# Reshaping a minibinder against a RimI-like acetylase

An isoleucine juts from a helix on the target, a ribosomal protein S18 acetylase RimI-like enzyme from Cellulomonadaceae, and the starting 83-residue minibinder gathers side chains around it. All structures and binding effects described here come from computation, not experiment.

Target sequence: MPDLSTDPAPAASLDDLLVRRATIGDRDAVWPLVQEIPGDEPDRAAYDRSFGPLVSALDTYLVVAEDPTEGLVGYLLANYHRTMAAGGTVVWVEEVAVLPDVRGRGVGRALVAAAETWSRSVGAVRMSLATPLSGDFYRALGYREDATYFTTDLD

Starting binder: MFIEEYILLYRELKKNDKNVAVARIFEIRDNDGEISYEVEAFIYDQDGDIYVDVEVRTKDKEKAAKLYDILYFILKEIFKALQ

Computed backbone of the complex, before any changes:
Amino acid sequence: MPDLSTDPAPAASLDDLLVRRATIGDRDAVWPLVQEIPGDEPDRAAYDRSFGPLVSALDTYLVVAEDPTEGLVGYLLANYHRTMAAGGTVVWVEEVAVLPDVRGRGVGRALVAAAETWSRSVGAVRMSLATPLSGDFYRALGYREDATYFTTDLD
Amino acid sequence: MFIEEYILLYRELKKNDKNVAVARIFEIRDNDGEISYEVEAFIYDQDGDIYVDVEVRTKDKEKAAKLYDILYFILKEIFKALQ
Repeated sequence: MPDLSTDPAPAASLDDLLVRRATIGDRDAVWPLVQEIPGDEPDRAAYDRSFGPLVSALDTYLVVAEDPTEGLVGYLLANYHRTMAAGGTVVWVEEVAVLPDVRGRGVGRALVAAAETWSRSVGAVRMSLATPLSGDFYRALGYREDATYFTTDLD
Repeated sequence: MFIEEYILLYRELKKNDKNVAVARIFEIRDNDGEISYEVEAFIYDQDGDIYVDVEVRTKDKEKAAKLYDILYFILKEIFKALQ
């Protein structure tokens, strides 16, 4: 269940939360956060192979939310690409996770805000995502529902 | 705390499908408008193993640029030795 903390009223924020770009040394600390993505069964070896390329890619934004006491408590992965119809660069948010124990504390909002700032910095005209379970969270942030997301697995 | 990061310099060494070496500088702006620079130098391989992991933050742009140059030359030598 991709839960970005959907409580009706936000709880008190973590006071000293830092949202920063992941570094290569975060590999082991980010792994537990990836395991919070519902519906997927992530494989550690595949994760290890992907982490370096994602940290280093210029079209990718991999950020972590860090608490001085709890360590890494959330992450967000996004990338940009060109389109013809939207008339420019767009950003997709591929993954967002926040640890269950700190949901409702503003972590998801902070991660999304960082992604929006990054999206503006790369000249994106739009930032989009697909979510089966966090719709109320994004609607509260002012996002509109535009389309249905369809998936098929490939051989 | 919310910070803005802008990439200033980036160099990558990648040959065949084995190791990747990266040196880069981010300009970082915090909520108070304070500017600092993060210099990063790292090497990883196709299996995700990490051979070099250096991160240094400074408010001095010229020191960041010097460190970036030094780390990049060191990375080149390490990268050659790993090939």

That isoleucine is the target's Ile24, cradled by binder residues Phe42, Tyr44, Ile50 and Asp53. Elsewhere, binder Met1 forms backbone hydrogen bonds with target Leu17 and Val19, while binder Phe2 rests against a target helix bearing Ala113, Ala114 and Thr117.

Each step changes the binder and is compared with the baseline, the best design so far. Changes carry forward only when they raise predicted affinity.

## Step 1: Glu40→Pro and Asp47→Tyr

With Glu40→Pro and Asp47→Tyr, predicted affinity is lower. Proline gives up a faint contact with target Thr23, and binder Glu55 loses its hydrogen bond to that residue. In its loop, Tyr47 only grazes target Asp48 and Arg49, as aspartate did. Proline lacks a backbone NH and may disturb the binder's third strand.

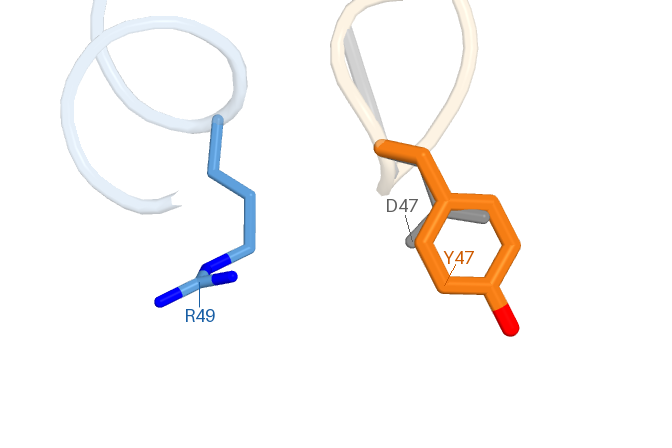
Asp47→Tyr near target Arg49, with the old side chain gray, the new one orange and the target blue. The close-ups each come from a single predicted structure, whose polar contacts are dashed; the text counts only contacts that most of the models share.

## Step 2: Glu4→Asp and Asp47→Glu

Glu4→Asp and Asp47→Glu leave predicted affinity about the same. The shorter Asp4, in the first strand, keeps only a trace of the contact with target Thr117, and the longer Glu47 stays marginal. Both swaps preserve charge, which may be why they matter little.

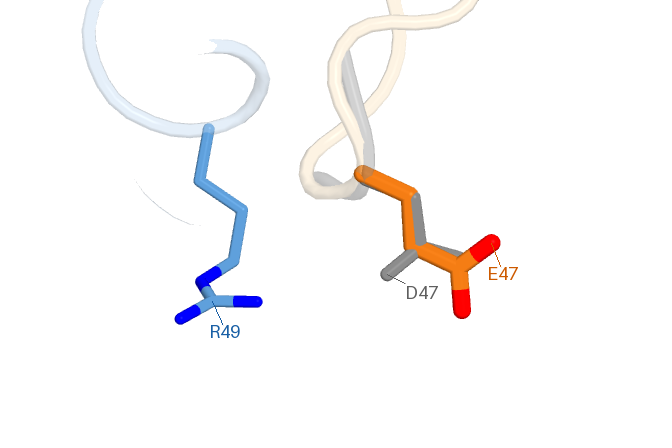
Asp47→Glu near target Arg49.

## Step 3: Tyr6→Thr and Phe42→Tyr

The design carrying Tyr6→Thr and Phe42→Tyr is expected to be a stronger binder, and it becomes the baseline. Tyr42 keeps a ring against target Ile24 and adds a hydrogen bond to target Ser56, while binder Tyr44 loses its own bond to that serine. Thr6 gives up contact with target Ser121, and binder Phe2 gains one with target Val19.

Tyrosine plausibly suits a spot where a greasy side chain lies beside a hydroxyl, although either change could be responsible.

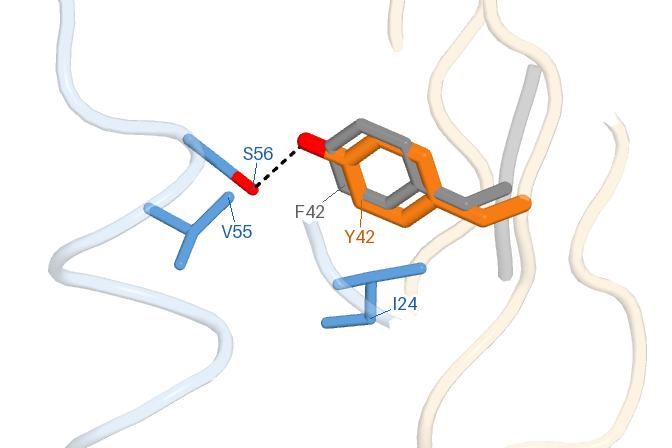
Phe42→Tyr among target Ile24, Val55 and Ser56.

## Step 4: Asp60→Ser and Lys63→Glu

After Asp60→Ser and Lys63→Glu, the modelled interaction is essentially unchanged. These loop and helix positions make no lasting contact with the target before or after, which probably explains the tolerance for altered charges.

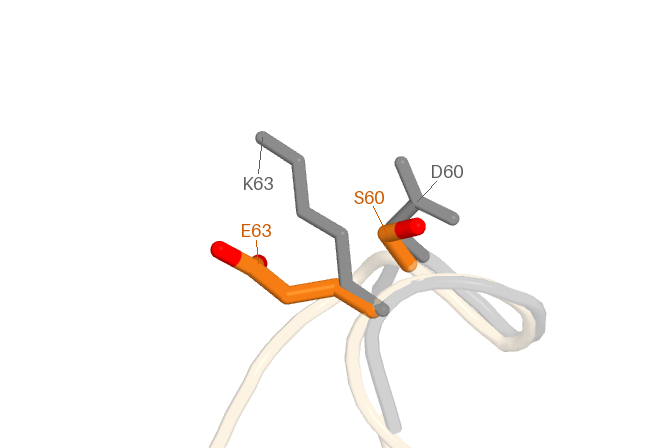
Asp60→Ser and Lys63→Glu, with no target residue close enough to draw.

## Step 5: Met1→Tyr and Tyr44→Met

Combining Met1→Tyr with Tyr44→Met makes predicted affinity much lower. The binder can no longer be placed reliably, so its new contacts are unknown. In the baseline, Met1 pairs with the target backbone and touches target Leu18, while Tyr44, in the third strand, covers target Ile24, Gly52 and Pro53. A flexible methionine may be a poor substitute for a flat ring there.

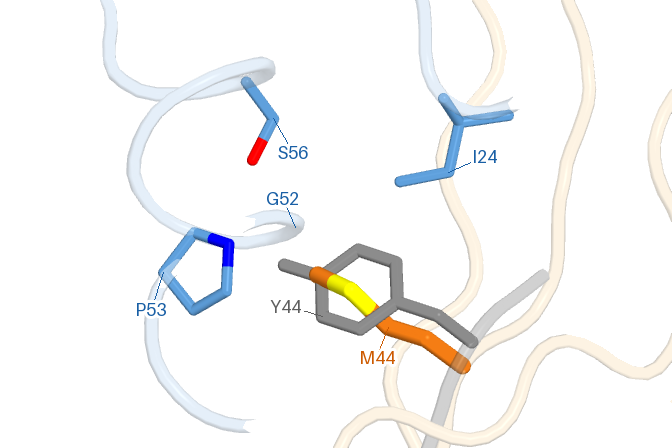
Tyr44→Met with target Ile24, Gly52, Pro53 and Ser56.

## Step 6: Arg24→Ser and Glu55→Thr

The modelled interaction gets weaker with Arg24→Ser and Glu55→Thr. Binder Arg24 had hydrogen-bonded to the backbone of target Val55, and binder Glu55 to target Thr23. Both replacements seem too short to reach from their strands. A new salt bridge between binder Glu38 and target Arg21 evidently fails to compensate.

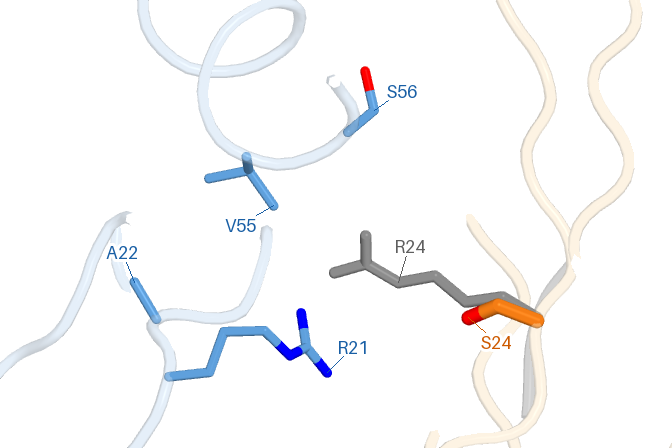
Arg24→Ser with target Arg21, Ala22, Val55 and Ser56.

## Step 7: Phe2→Lys and Val22→Leu

Phe2→Lys with Val22→Leu is expected to give a far weaker binder. Lys2 abandons the phenylalanine's contacts with target Val19, Ala114 and Thr117, and binder Met1 loses its backbone bond to target Val19. Leu22, in the second strand, sits more closely against target Ser56 than valine did. The likely trouble is that a charged side chain suits the largely nonpolar patch poorly, loosening the start of the chain.

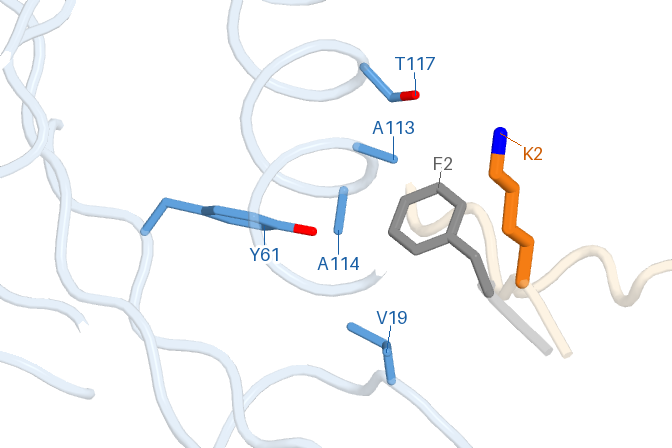
Phe2→Lys with target Val19, Tyr61, Ala113, Ala114 and Thr117.

## Step 8: Met1→Leu and Gly48→Tyr

Predicted affinity falls sharply with Met1→Leu and Gly48→Tyr, and the binder's placement becomes uncertain. Besides altering the chain's tip, this step replaces a loop glycine whose backbone hydrogen-bonds to target Arg27. Glycine allows turns that other residues resist, so tyrosine may distort the loop, though the leucine could also contribute.

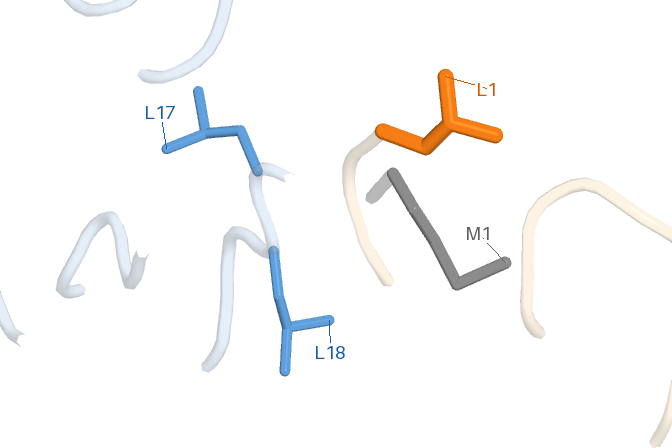
Met1→Leu beside target Leu17 and Leu18.

## Step 9: Phe2→Trp and Tyr44→Lys

With Phe2→Trp and Tyr44→Lys, the modelled interaction gets much weaker, and no dependable arrangement emerges. Tryptophan may be too bulky for the patch at target Val19 and Ala114, and lysine offers no ring to lay over target Gly52 and Pro53. Either could account for the loss.

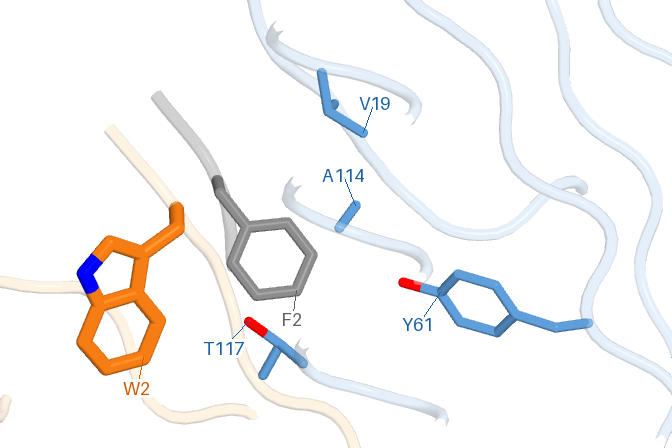
Phe2→Trp, with the variant laid onto the earlier design's pose, near target Val19, Tyr61, Ala114 and Thr117.

## Step 10: Asp49→Pro and Ile50→Glu

The loop changes Asp49→Pro and Ile50→Glu yield a design expected to be a much weaker binder. Glu50 still touches target Ile24 and forms a salt bridge with target Arg27, which Pro49 merely brushes, like the aspartate before it. Farther away, binder Phe2 loses target Val19, and binder Glu5 loses its bond to the backbone of target Arg21.

The salt bridge may not repay the cost of placing a charge against an isoleucine, or proline may strain the loop.

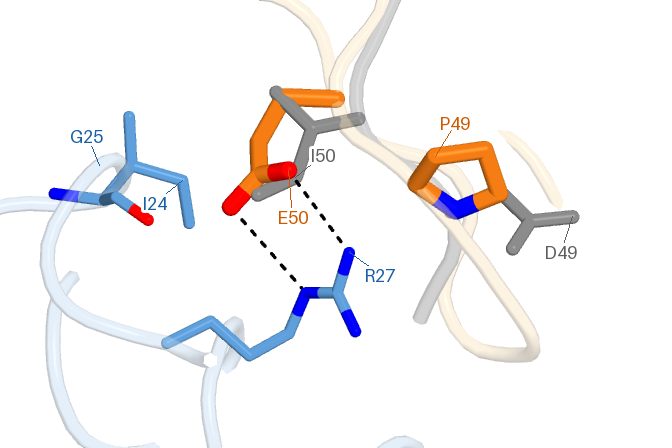
Ile50→Glu and Asp49→Pro with target Ile24, Gly25 and Arg27.

## Step 11: Glu5→Ile and Ile50→Pro

Glu5→Ile and Ile50→Pro send predicted affinity far lower, leaving the binder's position unresolved. Isoleucine cannot reproduce the side-chain hydrogen bond from Glu5 to the backbone of target Arg21. Proline may reshape the loop that meets target Ile24 and Arg27. The two effects cannot be separated.

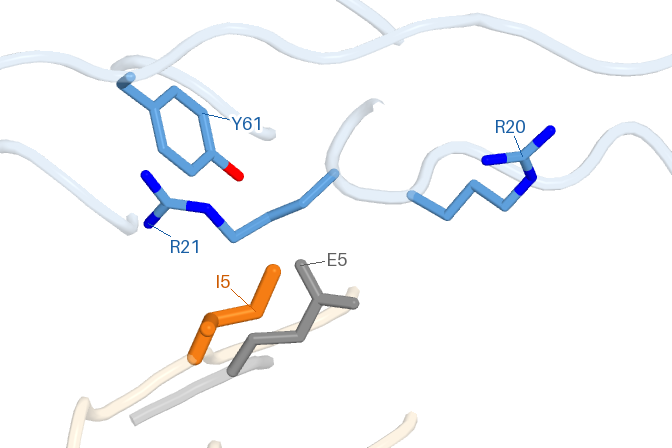
Glu5→Ile with target Arg20, Arg21 and Tyr61.

## Step 12: Glu38→Ser and Tyr44→Phe

For Glu38→Ser and Tyr44→Phe, both in the third strand, predicted affinity is lower. Phe44 preserves the contacts with target Ile24, Gly52 and Pro53, while Ser38 loses a slight touch on target Thr23. The hydrogen bonds from binder Tyr42 to target Ser56 and from binder Glu55 to target Thr23 both disappear. The ring seems sufficient for packing, but the missing hydroxyl may affect its polar neighbors.

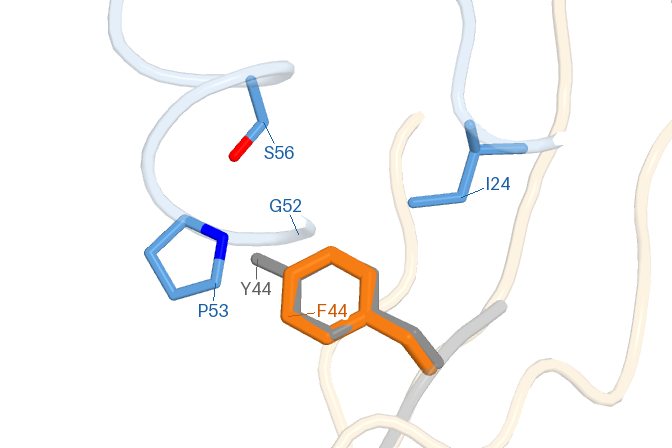
Tyr44→Phe with target Ile24, Gly52, Pro53 and Ser56.

## Step 13: Met1→Trp and Tyr44→Met

The modelled interaction gets far weaker under Met1→Trp and Tyr44→Met, with no trustworthy placement of the binder. This echoes step 5 and casts suspicion on the shared Met44. However, both designs also put a large ring at position 1, beside target Leu18, so the cause remains open.

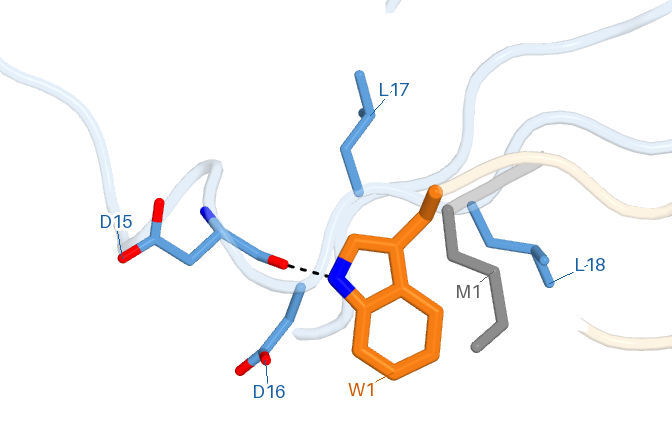
Met1→Trp with target Asp15, Asp16, Leu17 and Leu18.

## Step 14: Tyr10→Phe and Glu38→Lys

Tyr10→Phe and Glu38→Lys make predicted affinity higher, and both enter the baseline. Phe10, in the first strand, keeps the contact with target Leu58, a nonpolar partner that needs no hydroxyl. Lys38 only skims target Thr23, as glutamate did. Binder Glu5 gains a hydrogen bond through its backbone to target Arg21, while binder Glu55 lets go of target Thr23.

These contacts do not clearly explain the gain, but they suggest that the bond to target Thr23 is dispensable.

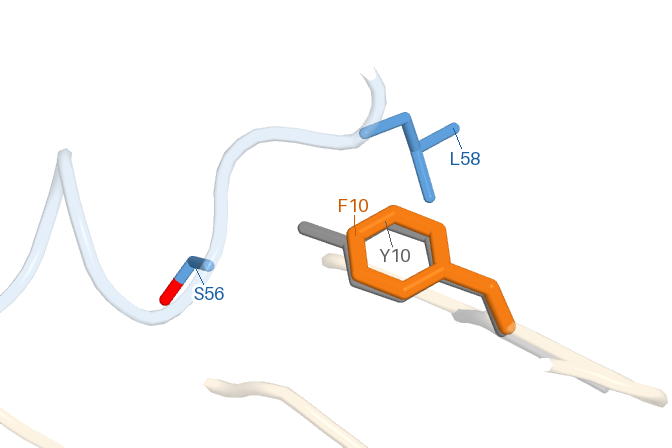
Tyr10→Phe beside target Ser56 and Leu58.

## Step 15: Glu4→Ser and Phe26→Asn

With Glu4→Ser and Phe26→Asn, the design is expected to be a weaker binder. Ser4 hardly reaches target Thr117, and Asn26, in the second strand, loses the ring's contact with target Arg21. Binder Ile3 also leaves target Arg20, and binder Glu5 loses its newly gained bond.

Shortening position 4 was tolerated in step 2, so the lost ring is the likelier cause. Aromatic faces sit well against arginine's flat, charged end.

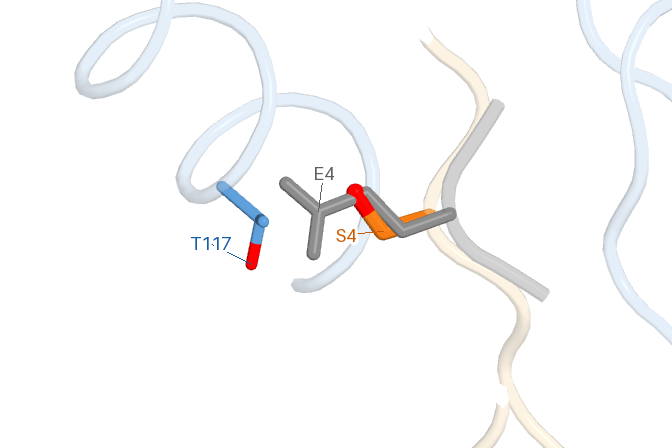
Glu4→Ser beside target Thr117.

## Step 16: Glu5→Phe and Ile7→Lys

The modelled interaction gets stronger with Glu5→Phe and Ile7→Lys, and this design becomes the baseline. The binder shifts on the target. Phe5 drops the glutamate's bonds to target Arg21 and lies against target Ala114 and Thr117, while Lys7 loses a glancing contact with target Leu58.

The backbone pairing slides too. Binder Phe2 withdraws its ring from target Val19 and Ala114 and now bonds through its backbone to target Leu17 and Val19, while binder Met1 pairs with target Asp15. Phe5 appears to take over the helix patch, freeing the chain's start to pair farther along the target.

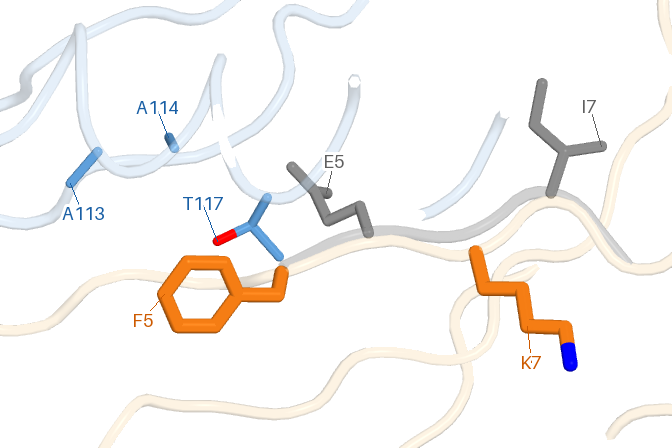
Glu5→Phe and Ile7→Lys, with the old binder laid onto the new pose, near target Ala113, Ala114 and Thr117.

## Step 17: Phe5→Glu and Tyr44→Asn

Predicted affinity is much lower after Phe5→Glu and Tyr44→Asn. Glu5 keeps target Thr117 but loses target Ala114. Asn44 only grazes target Ile24 and Gly52, surrendering the contact with target Pro53 and a hydrogen bond to the Gly52 backbone. Binder Tyr42 also loses its bond to target Ser56. Removing a ring from both patches probably leaves too little nonpolar surface covered.

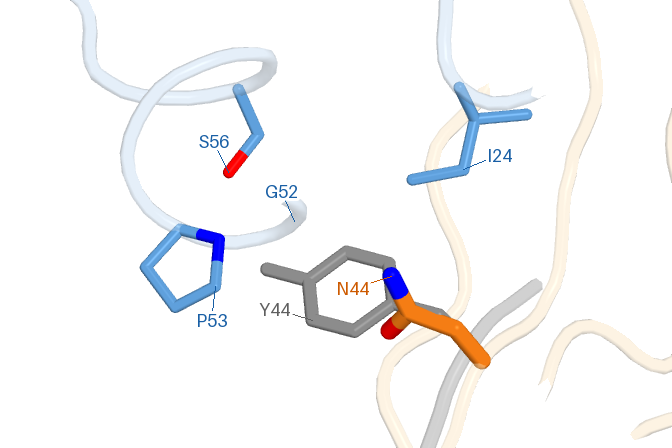
Tyr44→Asn with target Ile24, Gly52, Pro53 and Ser56.

## Step 18: Lys14→Leu and Phe79→Tyr

Lys14→Leu and Phe79→Tyr make no appreciable difference to predicted affinity. Neither position, one in the first strand and one in the helix, engages the target consistently with either side chain.

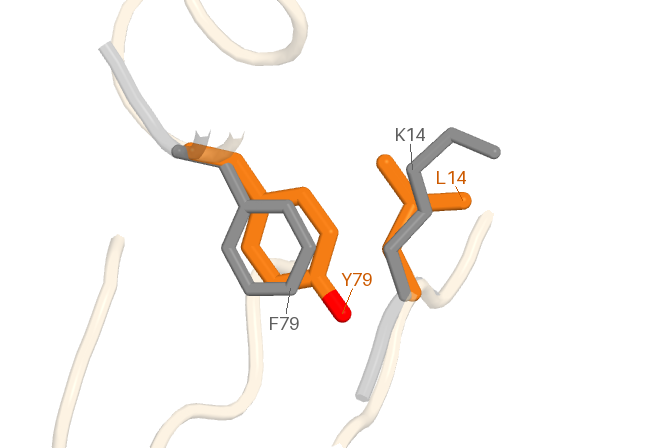
Lys14→Leu and Phe79→Tyr, with no target residue near enough to show.

## Step 19: Leu13→Met and Tyr72→Leu

The modelled interaction holds steady with Leu13→Met and Tyr72→Leu. Met13 reaches from the first strand to target Ser56, and binder Ile50 picks up target Arg27, while helix position 72 stays out of contact. Added contacts do not necessarily raise predicted affinity.

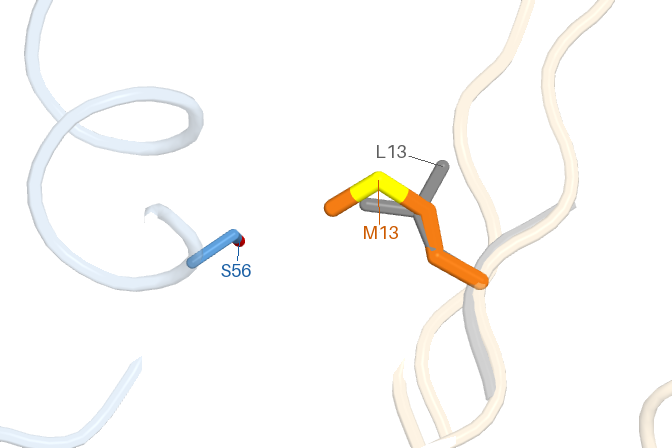
Leu13→Met beside target Ser56.

## The resulting design

The best design comes from step 16 and carries Tyr6→Thr, Phe42→Tyr, Tyr10→Phe, Glu38→Lys, Glu5→Phe and Ile7→Lys. It is expected to be a far stronger binder than the start, and its interface is modelled with confidence.

Final binder: MFIEFTKLLFRELKKNDKNVAVARIFEIRDNDGEISYKVEAYIYDQDGDIYVDVEVRTKDKEKAAKLYDILYFILKEIFKALQ

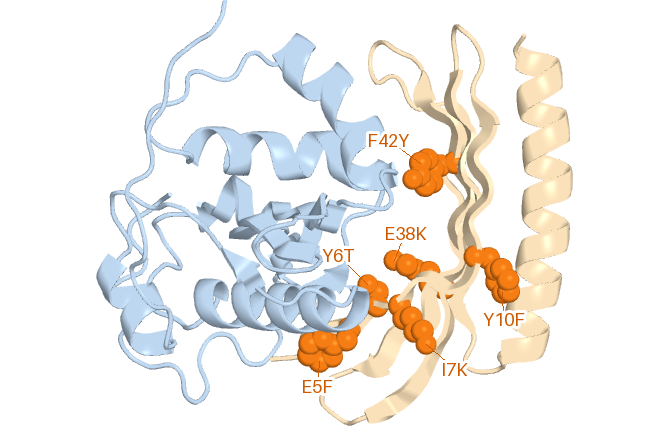
The final complex, with the target pale blue, the binder pale orange and side chains that differ from the start as orange spheres.

## What this target wants from a binder

The predictions favor aromatic and nonpolar side chains around target Ile24. Binder Tyr42 adds a hydrogen bond to target Ser56, Tyr44 covers target Gly52 and Pro53, and Ile50 flanks the isoleucine. Nearby, the backbone of binder Gly48 bonds to target Arg27.

They also favor backbone pairing along target residues 15 to 19, with a phenylalanine against target Ala114 and Thr117, supplied first by binder position 2 and finally by position 5. Between these regions, target Arg21 meets the ring of binder Phe26 and a hydrogen bond from binder Thr6. The long binder side chains Arg24 and Arg11 reach the backbones of target Val55 and Ser56, respectively.

Because changes came in pairs, the cautions are inferences. The predictions discourage replacing binder Tyr44, especially with a nonaromatic residue, and putting charges on the nonpolar patches. They also disfavor shortening binder Arg24 or Phe26, and introducing proline or replacing glycine in the loop at binder positions 48 to 50.